Reading a nanobody's interface with a STAS/SEC14 domain, one mutation at a time

The target is a STAS/SEC14 domain-containing protein from Hyphomicrobiales, and the binder is a nanobody; residues in both are numbered straight along the chain shown.

Target sequence: MIEVLSAPDNIAAFRVAGTVTASDYDQIIPAIEEKLSDHEDIGILADLTGFEDMTGDALRRDLEYGLSKLGEFHRFKRAAVITDKQ

Starting nanobody sequence: QVQLQESGGGLVQSGGSLRLSCAASRNIARYGVVGWYRQAPGNQRELVASITHLGFIKYVDSVKGRFTISRDIAENTVYLQMNSLNPEDTAVYYCKGLVLEGGDIVDYWGKGTQVTVSS

Here is the predicted structure of the unmutated complex.
């Protein structure tokens, strides 16, 4: 399950809970692409405090998206994560 | 094909820290999921930490709060920062990368780096 969070225009921010599915990636990817259409470079912020696992289909979507962005990774300036600390 | 090389292993005292690096001959951090696995003598290889292309991170419970996985796109490297090490962390640590080739998910493993934690 994924919730898109409010963030500055050049940051795509998400909260993640439980098991991530391919359907969750169908929400994440358009949100990222919208930010990229408006900005040369963006950041990604992920709140992973509730993240537990991901499905094989979600893993495939992650790999497919990465391939589609092969020449454009410079546009992702920083990935920041919030995790449960001990 | 992706080739992975681990570095940063060694001997450290209990309570100490090490930083492992997994460098790829191709840009593995752009292609896929990267994970650290470890294998102690007599045990099965187990997942320690993984990070996806979008930065989704998973840790095994025994390392939560002590280990941090990160990706540096500019250096084409995935790191494992290991703090508060104890003798139970002693193992060979392997980097594994996943890539999508021709519609198939393909696994690539490094050769491993030894981490030894003395009491």
């Amino acid at each position: 399950m994924i919730e898109v969070l409010s963030a500055p225009d050049n940051i795509a921010a998400f909260r993640v809970a439980g098991t991530v599915t391919a359907s969750d990636y169908d929400q994440i990817i358009p949100a990222i692409e919208e930010k990229l259409s408006d900005h040369e470079d963006i950041g990604i912020l992920a709140d992973l405090t509730g993240f537990e696992d991901m499905t094989g289909d979600a893993l495939r979507r992650d790999l497919e998206y990465g391939l589609s962005k092969l020449g454009e990774f410079h546009r992702f300036k920083r990935a920041a994560v919030i995790t449960d600390k001990q | 094909q992706v080739q992975l090389q681990e570095s940063g292993g060694g001997l450290v005292q209990s309570g100490g820290s090490l930083r492992l690096s997994c460098a790829a001959s191709r840009n593995i951090a752009r292609y896929g999921v990267v994970g650290w696995y470890r294998q102690a003598p007599g045990n099965q290889r187990e997942l320690v930490a993984s990070i996806t292309h979008l930065g989704f991170i998973k840790y095994v419970d025994s390392v939560k709060g002590r280990f941090t996985i990160s990706r540096d796109i500019a250096e084409n490297t995935v790191y494992l920062q290991m703090n508060s090490l104890n003798p139970e962390d002693t193992a060979v640590y392997y980097c594994k990368g996943l890539v999508l080739e021709g519609g198939d998910i393909v696994d690539y493993w490094g050769k491993g780096t030894q981490v030894t934690v003395s009491s």

Both the structures and the effects described here were computed, by predicting each complex and scoring its interface; none of it was measured.

The first variant carried H53I and F56K, both in CDR2. Curator note: with H53I and F56K in place, the binder was predicted to bind the target worse, so the parent sequence stayed as it was. In the parent, His53 made a backbone hydrogen bond to the target's Asp62 and lay against Asp62, Gly66 and Phe73. Phe56 was buried among the target's Val16, Val20, Tyr25, Ile28, Leu48 and Phe51. The variant's placement was too uncertain for its new contacts to be read. A likely reason is that lysine brings a positive charge into a greasy pocket, though the two mutations were not separated.

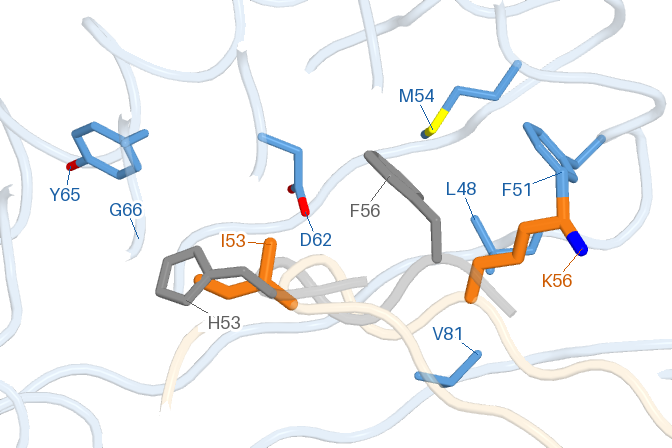
Close-up of H53I and F56K, with the old side chains in gray, the new ones in orange and the target's residues, including Asp62, Gly66, Leu48 and Phe51, in blue. Dashes in these pictures mark polar contacts in a single prediction; only those that persist from model to model count as bonds in the text.

Next came R30E, in CDR1. It seems that R30E, when placed in the parent sequence, was favorable to predicted binding, and it was carried forward. The mutation swapped a positive side chain for a shorter, negative one. Arg30 had rested against the target's Leu70, and Glu30 did the same, so the listed contacts do not explain the gain.

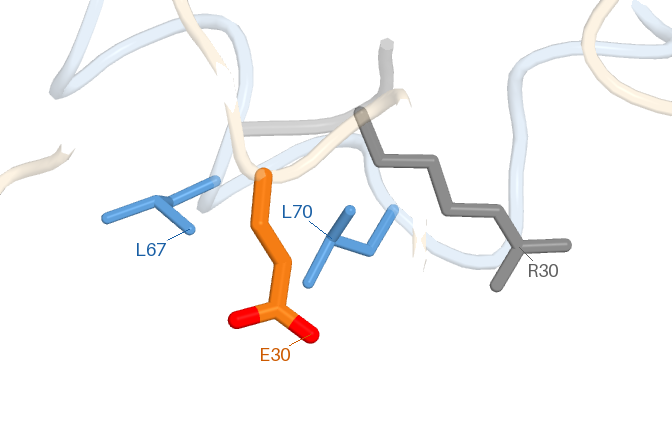
Close-up of R30E beside the target's Leu67 and Leu70, with the old binder laid onto the new pose.

The following variant paired G32L in CDR1 with T52Q in CDR2. What G32L and T52Q did to predicted binding was weaken it severely, and the parent was kept. Gly32 had only skimmed the target's Asp62 and Leu63, while Thr52 sat against Met54. No dependable pose came out for the variant. Both new side chains are larger, so crowding is a reasonable inference, but the pair cannot say which mutation mattered more.

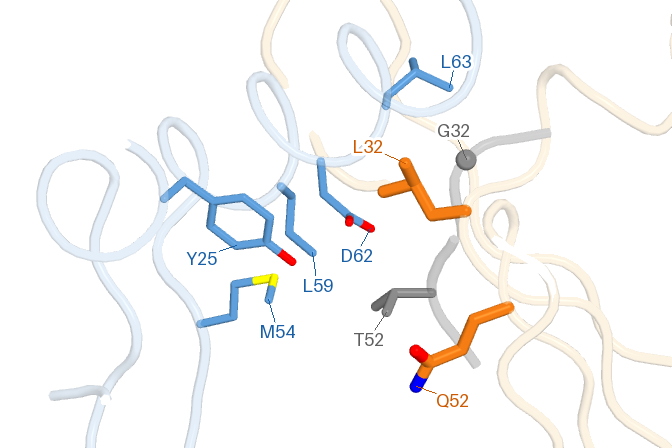
Close-up of G32L and T52Q, with the target's Met54, Leu59, Asp62 and Leu63 among the residues drawn.

K58E, in CDR2, was tried alone. Judged against the parent sequence, the K58E variant's predicted hold on the target was far looser, and the mutation was dropped. Lys58 had formed a salt bridge with the target's Asp53, and its side chain had also hydrogen-bonded to the backbone of Glu52. Glutamate reverses the charge, so the likely reason is that attraction to Asp53 became repulsion.

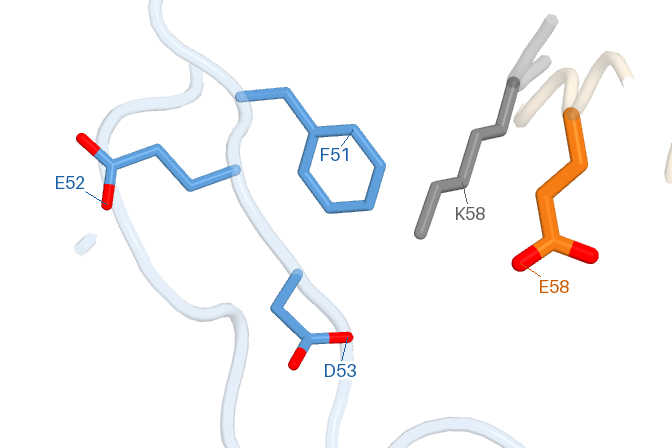
Close-up of K58E facing the target's Phe51, Glu52 and Asp53.

E30D in CDR1 and T52S in CDR2 then went in together. Curator note: with E30D and T52S in place, the binder was predicted to bind the target far worse, and the parent stood. Glu30 had been resting on the target's Leu70 and Thr52 on Met54. Both replacements keep the chemical character but are slightly smaller, so lost reach may be part of the story. The model gave no trustworthy view of the new contacts, and the drop looks large for such modest changes.

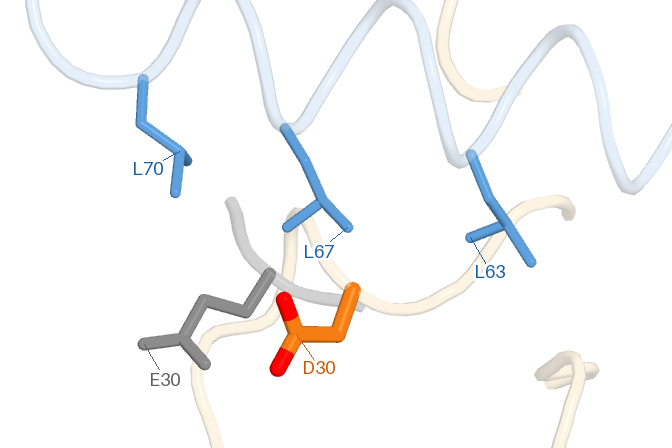
Close-up of E30D near the target's Leu63, Leu67 and Leu70.

L100Y changed a residue in CDR3. It seems that L100Y, when placed in the parent sequence, was strongly unfavorable to predicted binding, so Leu100 was retained. Leu100 had lain against the target's Leu63 and Glu64, on a helix. Tyrosine offers a bulky, rigid ring in place of a compact, flexible side chain, and that ring may fit poorly here. The variant's pose was too unsure to check this.

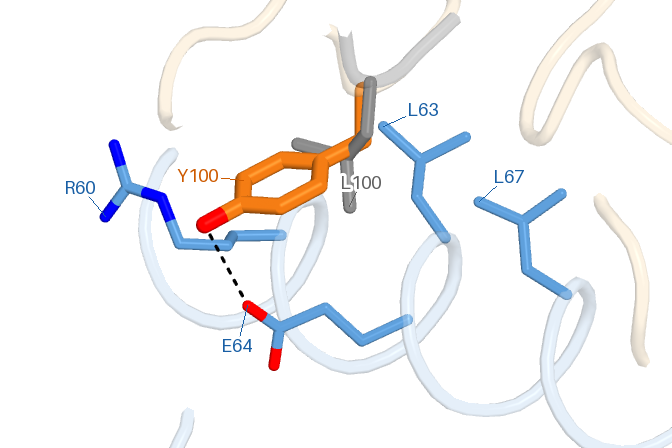
Close-up of L100Y by the target's Arg60, Leu63, Glu64 and Leu67.

T52I returned to CDR2, this time with nothing else changed. What T52I did to predicted binding was weaken it, and Thr52 stayed. Threonine had been touching the target's Met54. Isoleucine replaces the hydroxyl with a larger hydrocarbon group, so the site may prefer something smaller and more polar. With no reliable pose for the variant, that remains an inference.

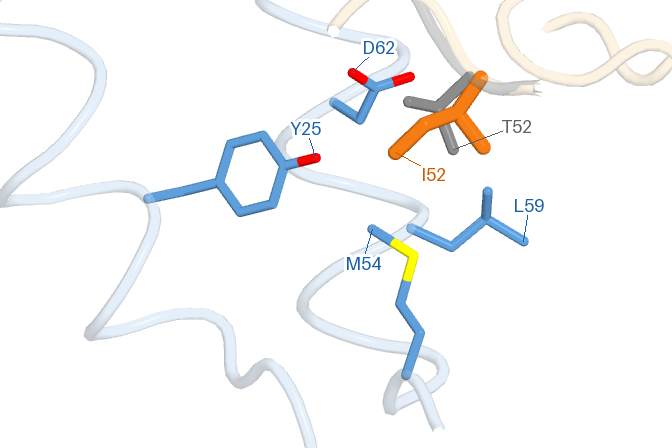
Close-up of T52I, with the target's Tyr25, Met54, Leu59 and Asp62 drawn.

L98P, in CDR3, was also a lone mutation. Judged against the parent sequence, the L98P variant's predicted hold on the target was far looser, and it was not kept. Leu98 had packed against the target's Leu59. Proline has a smaller side chain and restricts the backbone, so it probably disturbed the loop as well as the contact. The resulting arrangement could not be resolved with confidence.

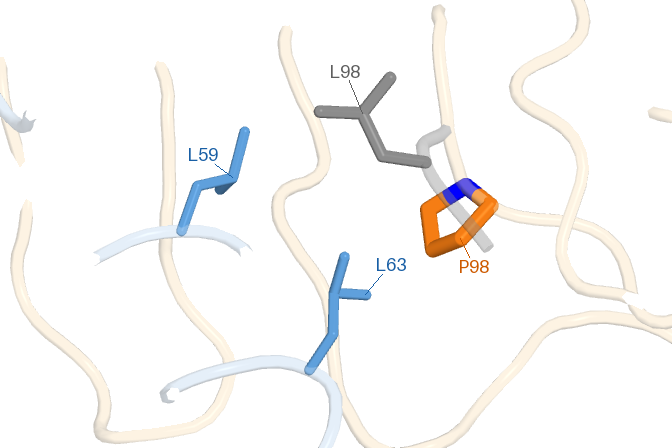
Close-up of L98P near the target's Leu59 and Leu63, with the variant laid onto the earlier design's pose.

Y31F in CDR1 was combined with G103L in CDR3. Curator note: with Y31F and G103L in place, the binder was predicted to bind the target far worse, and the parent was unchanged. Tyr31 had made only marginal contact with the target's Leu63, whereas the backbone of Gly103 had hydrogen-bonded to Arg60. Leucine at 103 adds bulk and reduces flexibility, which may have upset that bond. The new contacts were not dependable, and the mutations were not tested apart.

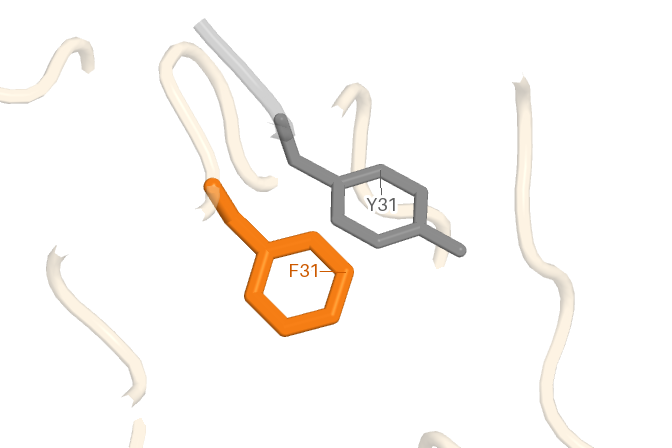
Close-up of Y31F, with no target residue close enough to be drawn.

G32A in CDR1 and H53G in CDR2 came next. It seems that G32A and H53G, when placed together in the parent sequence, were strongly unfavorable to predicted binding, and neither was adopted. Gly32 sat loosely beside the target's Asp62 and Leu63. His53 lay against Asp62, Leu63, Gly66 and Phe73, with its backbone hydrogen-bonded to Asp62. Glycine at 53 strips away the side chain behind much of that packing, a plausible cause of the loss, though G32A may have contributed too.

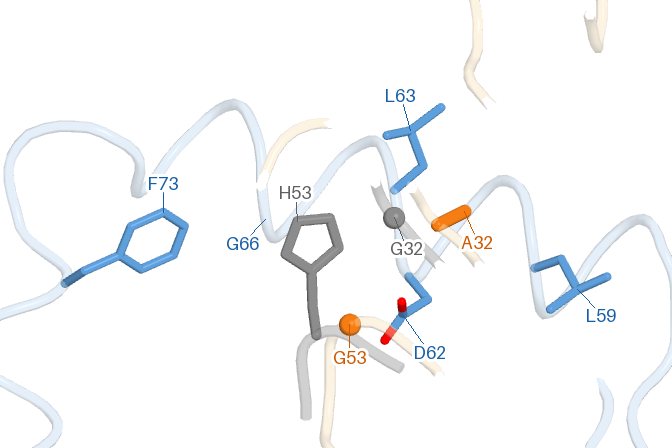
Close-up of G32A and H53G, with the target's Asp62, Leu63, Gly66 and Phe73 among the residues drawn.

V33I in CDR1 was joined by K58H in CDR2. What V33I and K58H did to predicted binding was weaken it severely, so both were set aside. Val33 had packed on the target's Leu59, and Lys58 still held its salt bridge with Asp53. Histidine is shorter than lysine and often uncharged, so it would be expected to make a weaker partner for that aspartate. No firm pose was available, and V33I's share is unknown.

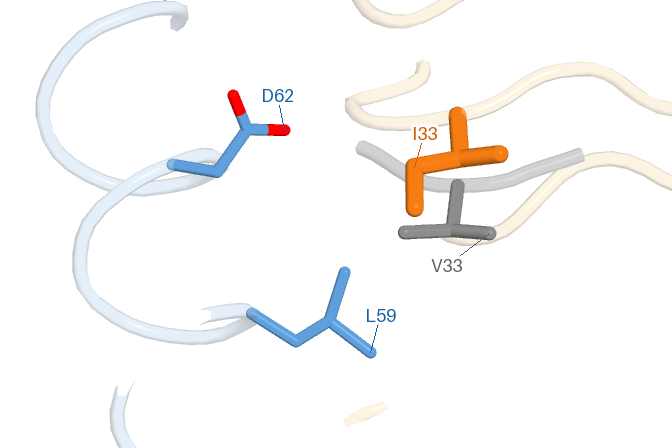
Close-up of V33I beside the target's Leu59 and Asp62.

E30D reappeared, now with L98F in CDR3. Judged against the parent sequence, the predicted hold of the variant with E30D and L98F was far looser, and the parent was retained. Glu30 had touched the target's Leu70, and Leu98 had touched Leu59. Phenylalanine is still greasy but larger and more rigid, so it may not fit in leucine's place. The prediction left the new contacts unclear, and the two effects remain entangled.

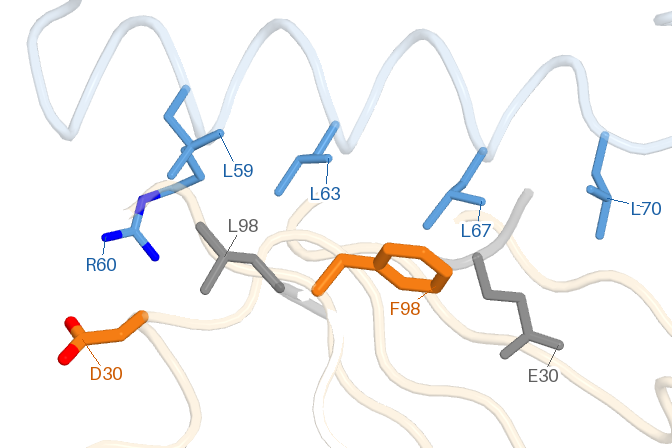
Close-up of E30D and L98F, with the target's Leu59, Arg60, Leu67 and Leu70 among the residues drawn.

G55W in CDR2 was paired with V99R in CDR3. Curator note: with G55W and V99R in place, the binder was predicted to bind the target better, and this variant became the parent. Gly55 had merely brushed the target's Leu48 and Val81. Trp55 packed on Ile44, Phe76, Ala79 and Val81, a greasy patch well suited to a large aromatic ring. Nearby, Leu54 gained contact with Ile28 and Ile57 with Val81. Arg99 found no steady partner on the target. The contacts therefore point toward the tryptophan, but neither mutation was tested alone.

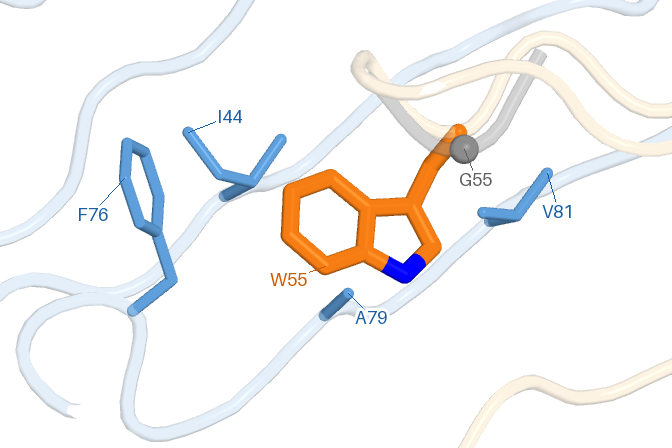
Close-up of G55W against the target's Ile44, Phe76, Ala79 and Val81.

A29I in CDR1 and F56L in CDR2 followed. It seems that A29I and F56L, when placed together in the parent sequence, were favorable to predicted binding, and both were carried forward. Ala29 had touched only the target's Phe73, while the larger Ile29 also reached Gly66 and Leu70. Leu56 kept its contacts with Val20, Tyr25 and Phe51 but gave up those with Val16, Ile28, Leu48 and Met54. Trp55 gained Phe73. Added greasy contact around Ile29 may have outweighed the loss at 56, though the pair leaves that open.

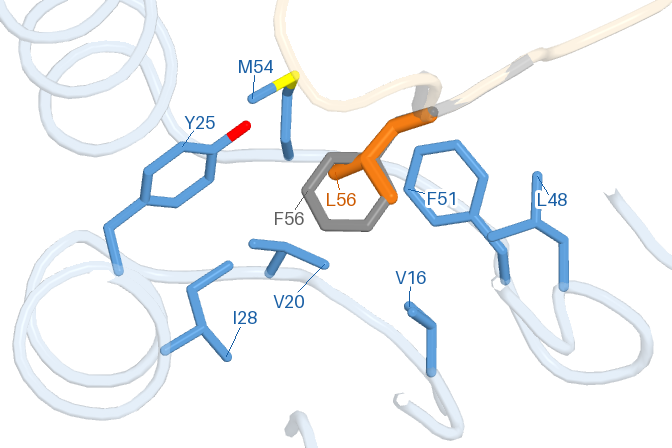
Close-up of F56L in the pocket that includes the target's Val20, Tyr25, Leu48 and Phe51.

L54K in CDR2 was combined with G103P in CDR3. What L54K and G103P did to predicted binding was weaken it severely, and the parent held. Leu54 had been tucked against the target's Tyr25, Ile32 and Tyr65, with its backbone hydrogen-bonded to Asp62. Gly103's backbone was bonded to Arg60. Lysine's charge seems ill suited to leucine's mostly greasy surroundings, while proline may have stiffened the CDR3 loop. The pose was too uncertain to apportion the damage.

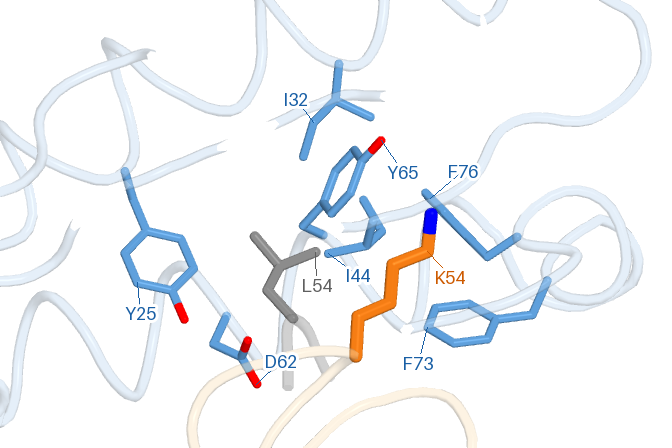
Close-up of L54K near the target's Tyr25, Ile32, Asp62 and Tyr65, with the variant laid onto the earlier design's pose.

G32L was tried again, this time with L56I in CDR2. Judged against the parent sequence, the predicted hold of the variant with G32L and L56I was far looser, and both were discarded. Gly32 was only just within reach of the target's Leu63, and Leu56 packed on Val20, Tyr25 and Phe51. Isoleucine matches leucine in size and greasiness but has a different shape. Added bulk at 32 is a plausible problem, but the uncertain pose cannot separate it from the change at 56.

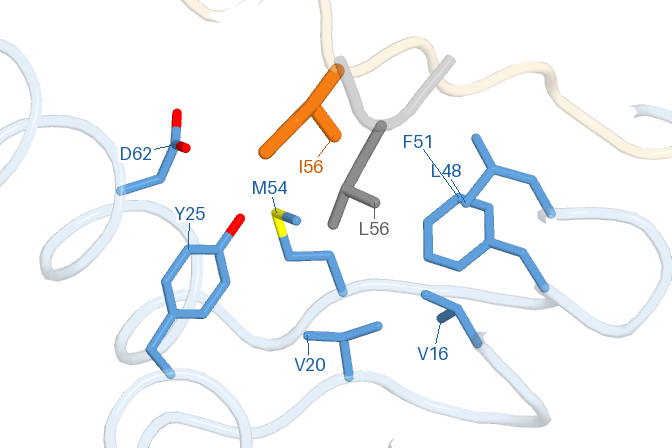
Close-up of L56I, with the target's Val20, Tyr25, Phe51 and Met54 among the residues drawn.

H53N in CDR2 was introduced with L100R in CDR3. Curator note: with H53N and L100R in place, the binder was predicted to bind the target better, and it became the parent. Asn53 kept the backbone hydrogen bond to the target's Asp62, and its side chain still bonded to the backbone of that residue, though packing on Leu63, Gly66 and Phe73 was lost. Arg100 stayed against Glu64 and Leu67 and added a salt bridge to Glu64, a natural match of opposite charges. Elsewhere, Glu30 gained Leu67, Thr52 gained Asp62 and Leu56 gained Met54. In exchange, Leu98 and Ile105 lost contact with Leu59, and Gly103 lost its bond to Arg60. The new salt bridge is a likely contributor, but the gain belongs to the pair.

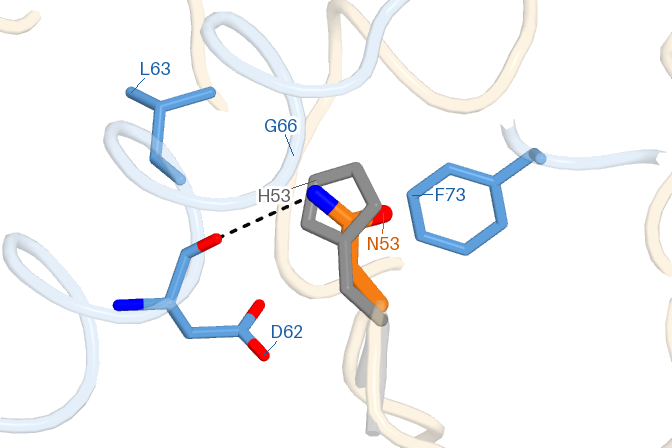
Close-up of H53N by the target's Asp62, Leu63, Gly66 and Phe73.

I105V, in CDR3, was tested by itself. It seems that I105V, when placed in the parent sequence, was inconsequential for predicted binding, so the parent was left alone. Ile105 had packed on the target's Arg60 and Leu63, and Val105 did the same. Valine is only slightly smaller and equally greasy, which fits the lack of change.

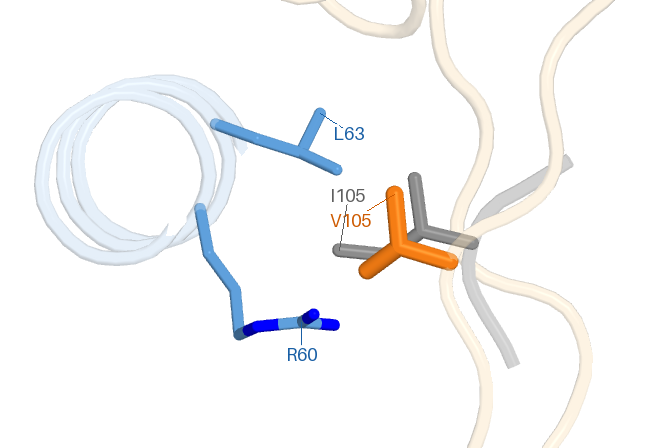
Close-up of I105V against the target's Arg60 and Leu63.

E30D was then combined with L54M in CDR2. What E30D and L54M did to predicted binding was weaken it severely, and the parent was kept. Here the new contacts could be read. Asp30 hovered loosely near the target's Leu63, Leu67 and Leu70, where Glu30 had packed on Leu67 and Leu70. Met54 held on to Tyr25, Tyr65 and the backbone bond to Asp62 but lost Ile32, while Asn53 gained Gly66. The shorter acid's reduced reach may have hurt, yet these shifts seem small beside the size of the predicted drop.

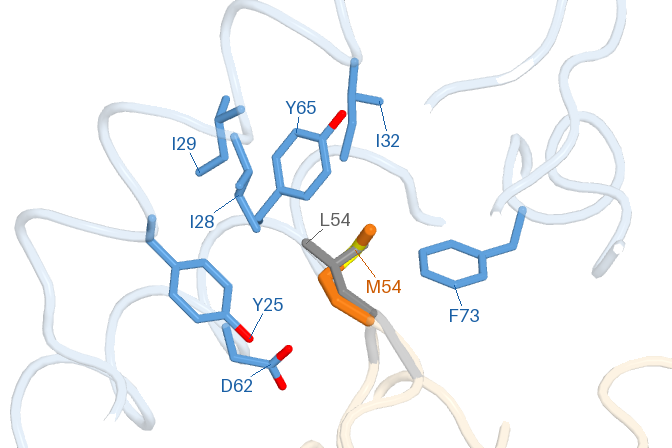
Close-up of L54M, with the target's Tyr25, Ile32, Asp62 and Tyr65 among the residues drawn.

The best design overall was therefore the one that brought in H53N and L100R on top of R30E, G55W, V99R, A29I and F56L. It was predicted to bind far better than the starting nanobody.

Final nanobody sequence: QVQLQESGGGLVQSGGSLRLSCAASRNIIEYGVVGWYRQAPGNQRELVASITNLWLIKYVDSVKGRFTISRDIAENTVYLQMNSLNPEDTAVYYCKGLRREGGDIVDYWGKGTQVTVSS

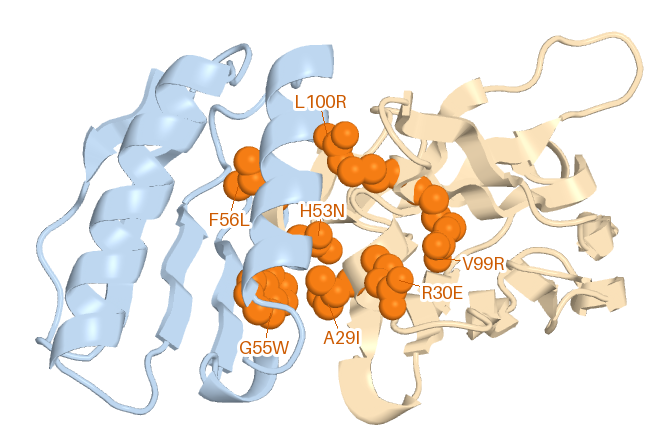
The whole final complex, with the target in pale blue, the binder in pale orange and the side chains that differ from the start shown as orange spheres.

The predictions favor a binder that presents a greasy CDR2 to this target. Leucine at 54 sits against Tyr25, Ile32 and Tyr65, and the variants with lysine or methionine there fared far worse, though always with a partner mutation. Position 56 also wants a greasy side chain: phenylalanine and leucine both served, while the variants carrying lysine or isoleucine lost ground. A broad aromatic at 55 appears to suit the patch around Ile44, Phe73, Phe76 and Ala79, and isoleucine at 29 extends the greasy contact toward Gly66, Leu70 and Phe73.

Charge should be matched to its neighbors. Lysine at 58 faces Asp53, and reversing its charge was clearly unfavorable in the models. Arginine at 100 can pair with Glu64, whereas tyrosine there was predicted to be much worse than leucine. Glutamate at 30 was favored over arginine, for reasons the contacts do not show, and every combination that shortened it to aspartate did badly.

Around Asp62, asparagine at 53 keeps useful hydrogen bonds, and threonine at 52 is best left alone: isoleucine weakened predicted binding by itself, and serine and glutamine failed in combinations. In CDR3, leucine at 98 should not become proline, while position 105 tolerates isoleucine or valine. Glycines at 32 and 103 are also safest unchanged, since every combination that replaced either one was predicted to be far worse, although none tested those changes alone.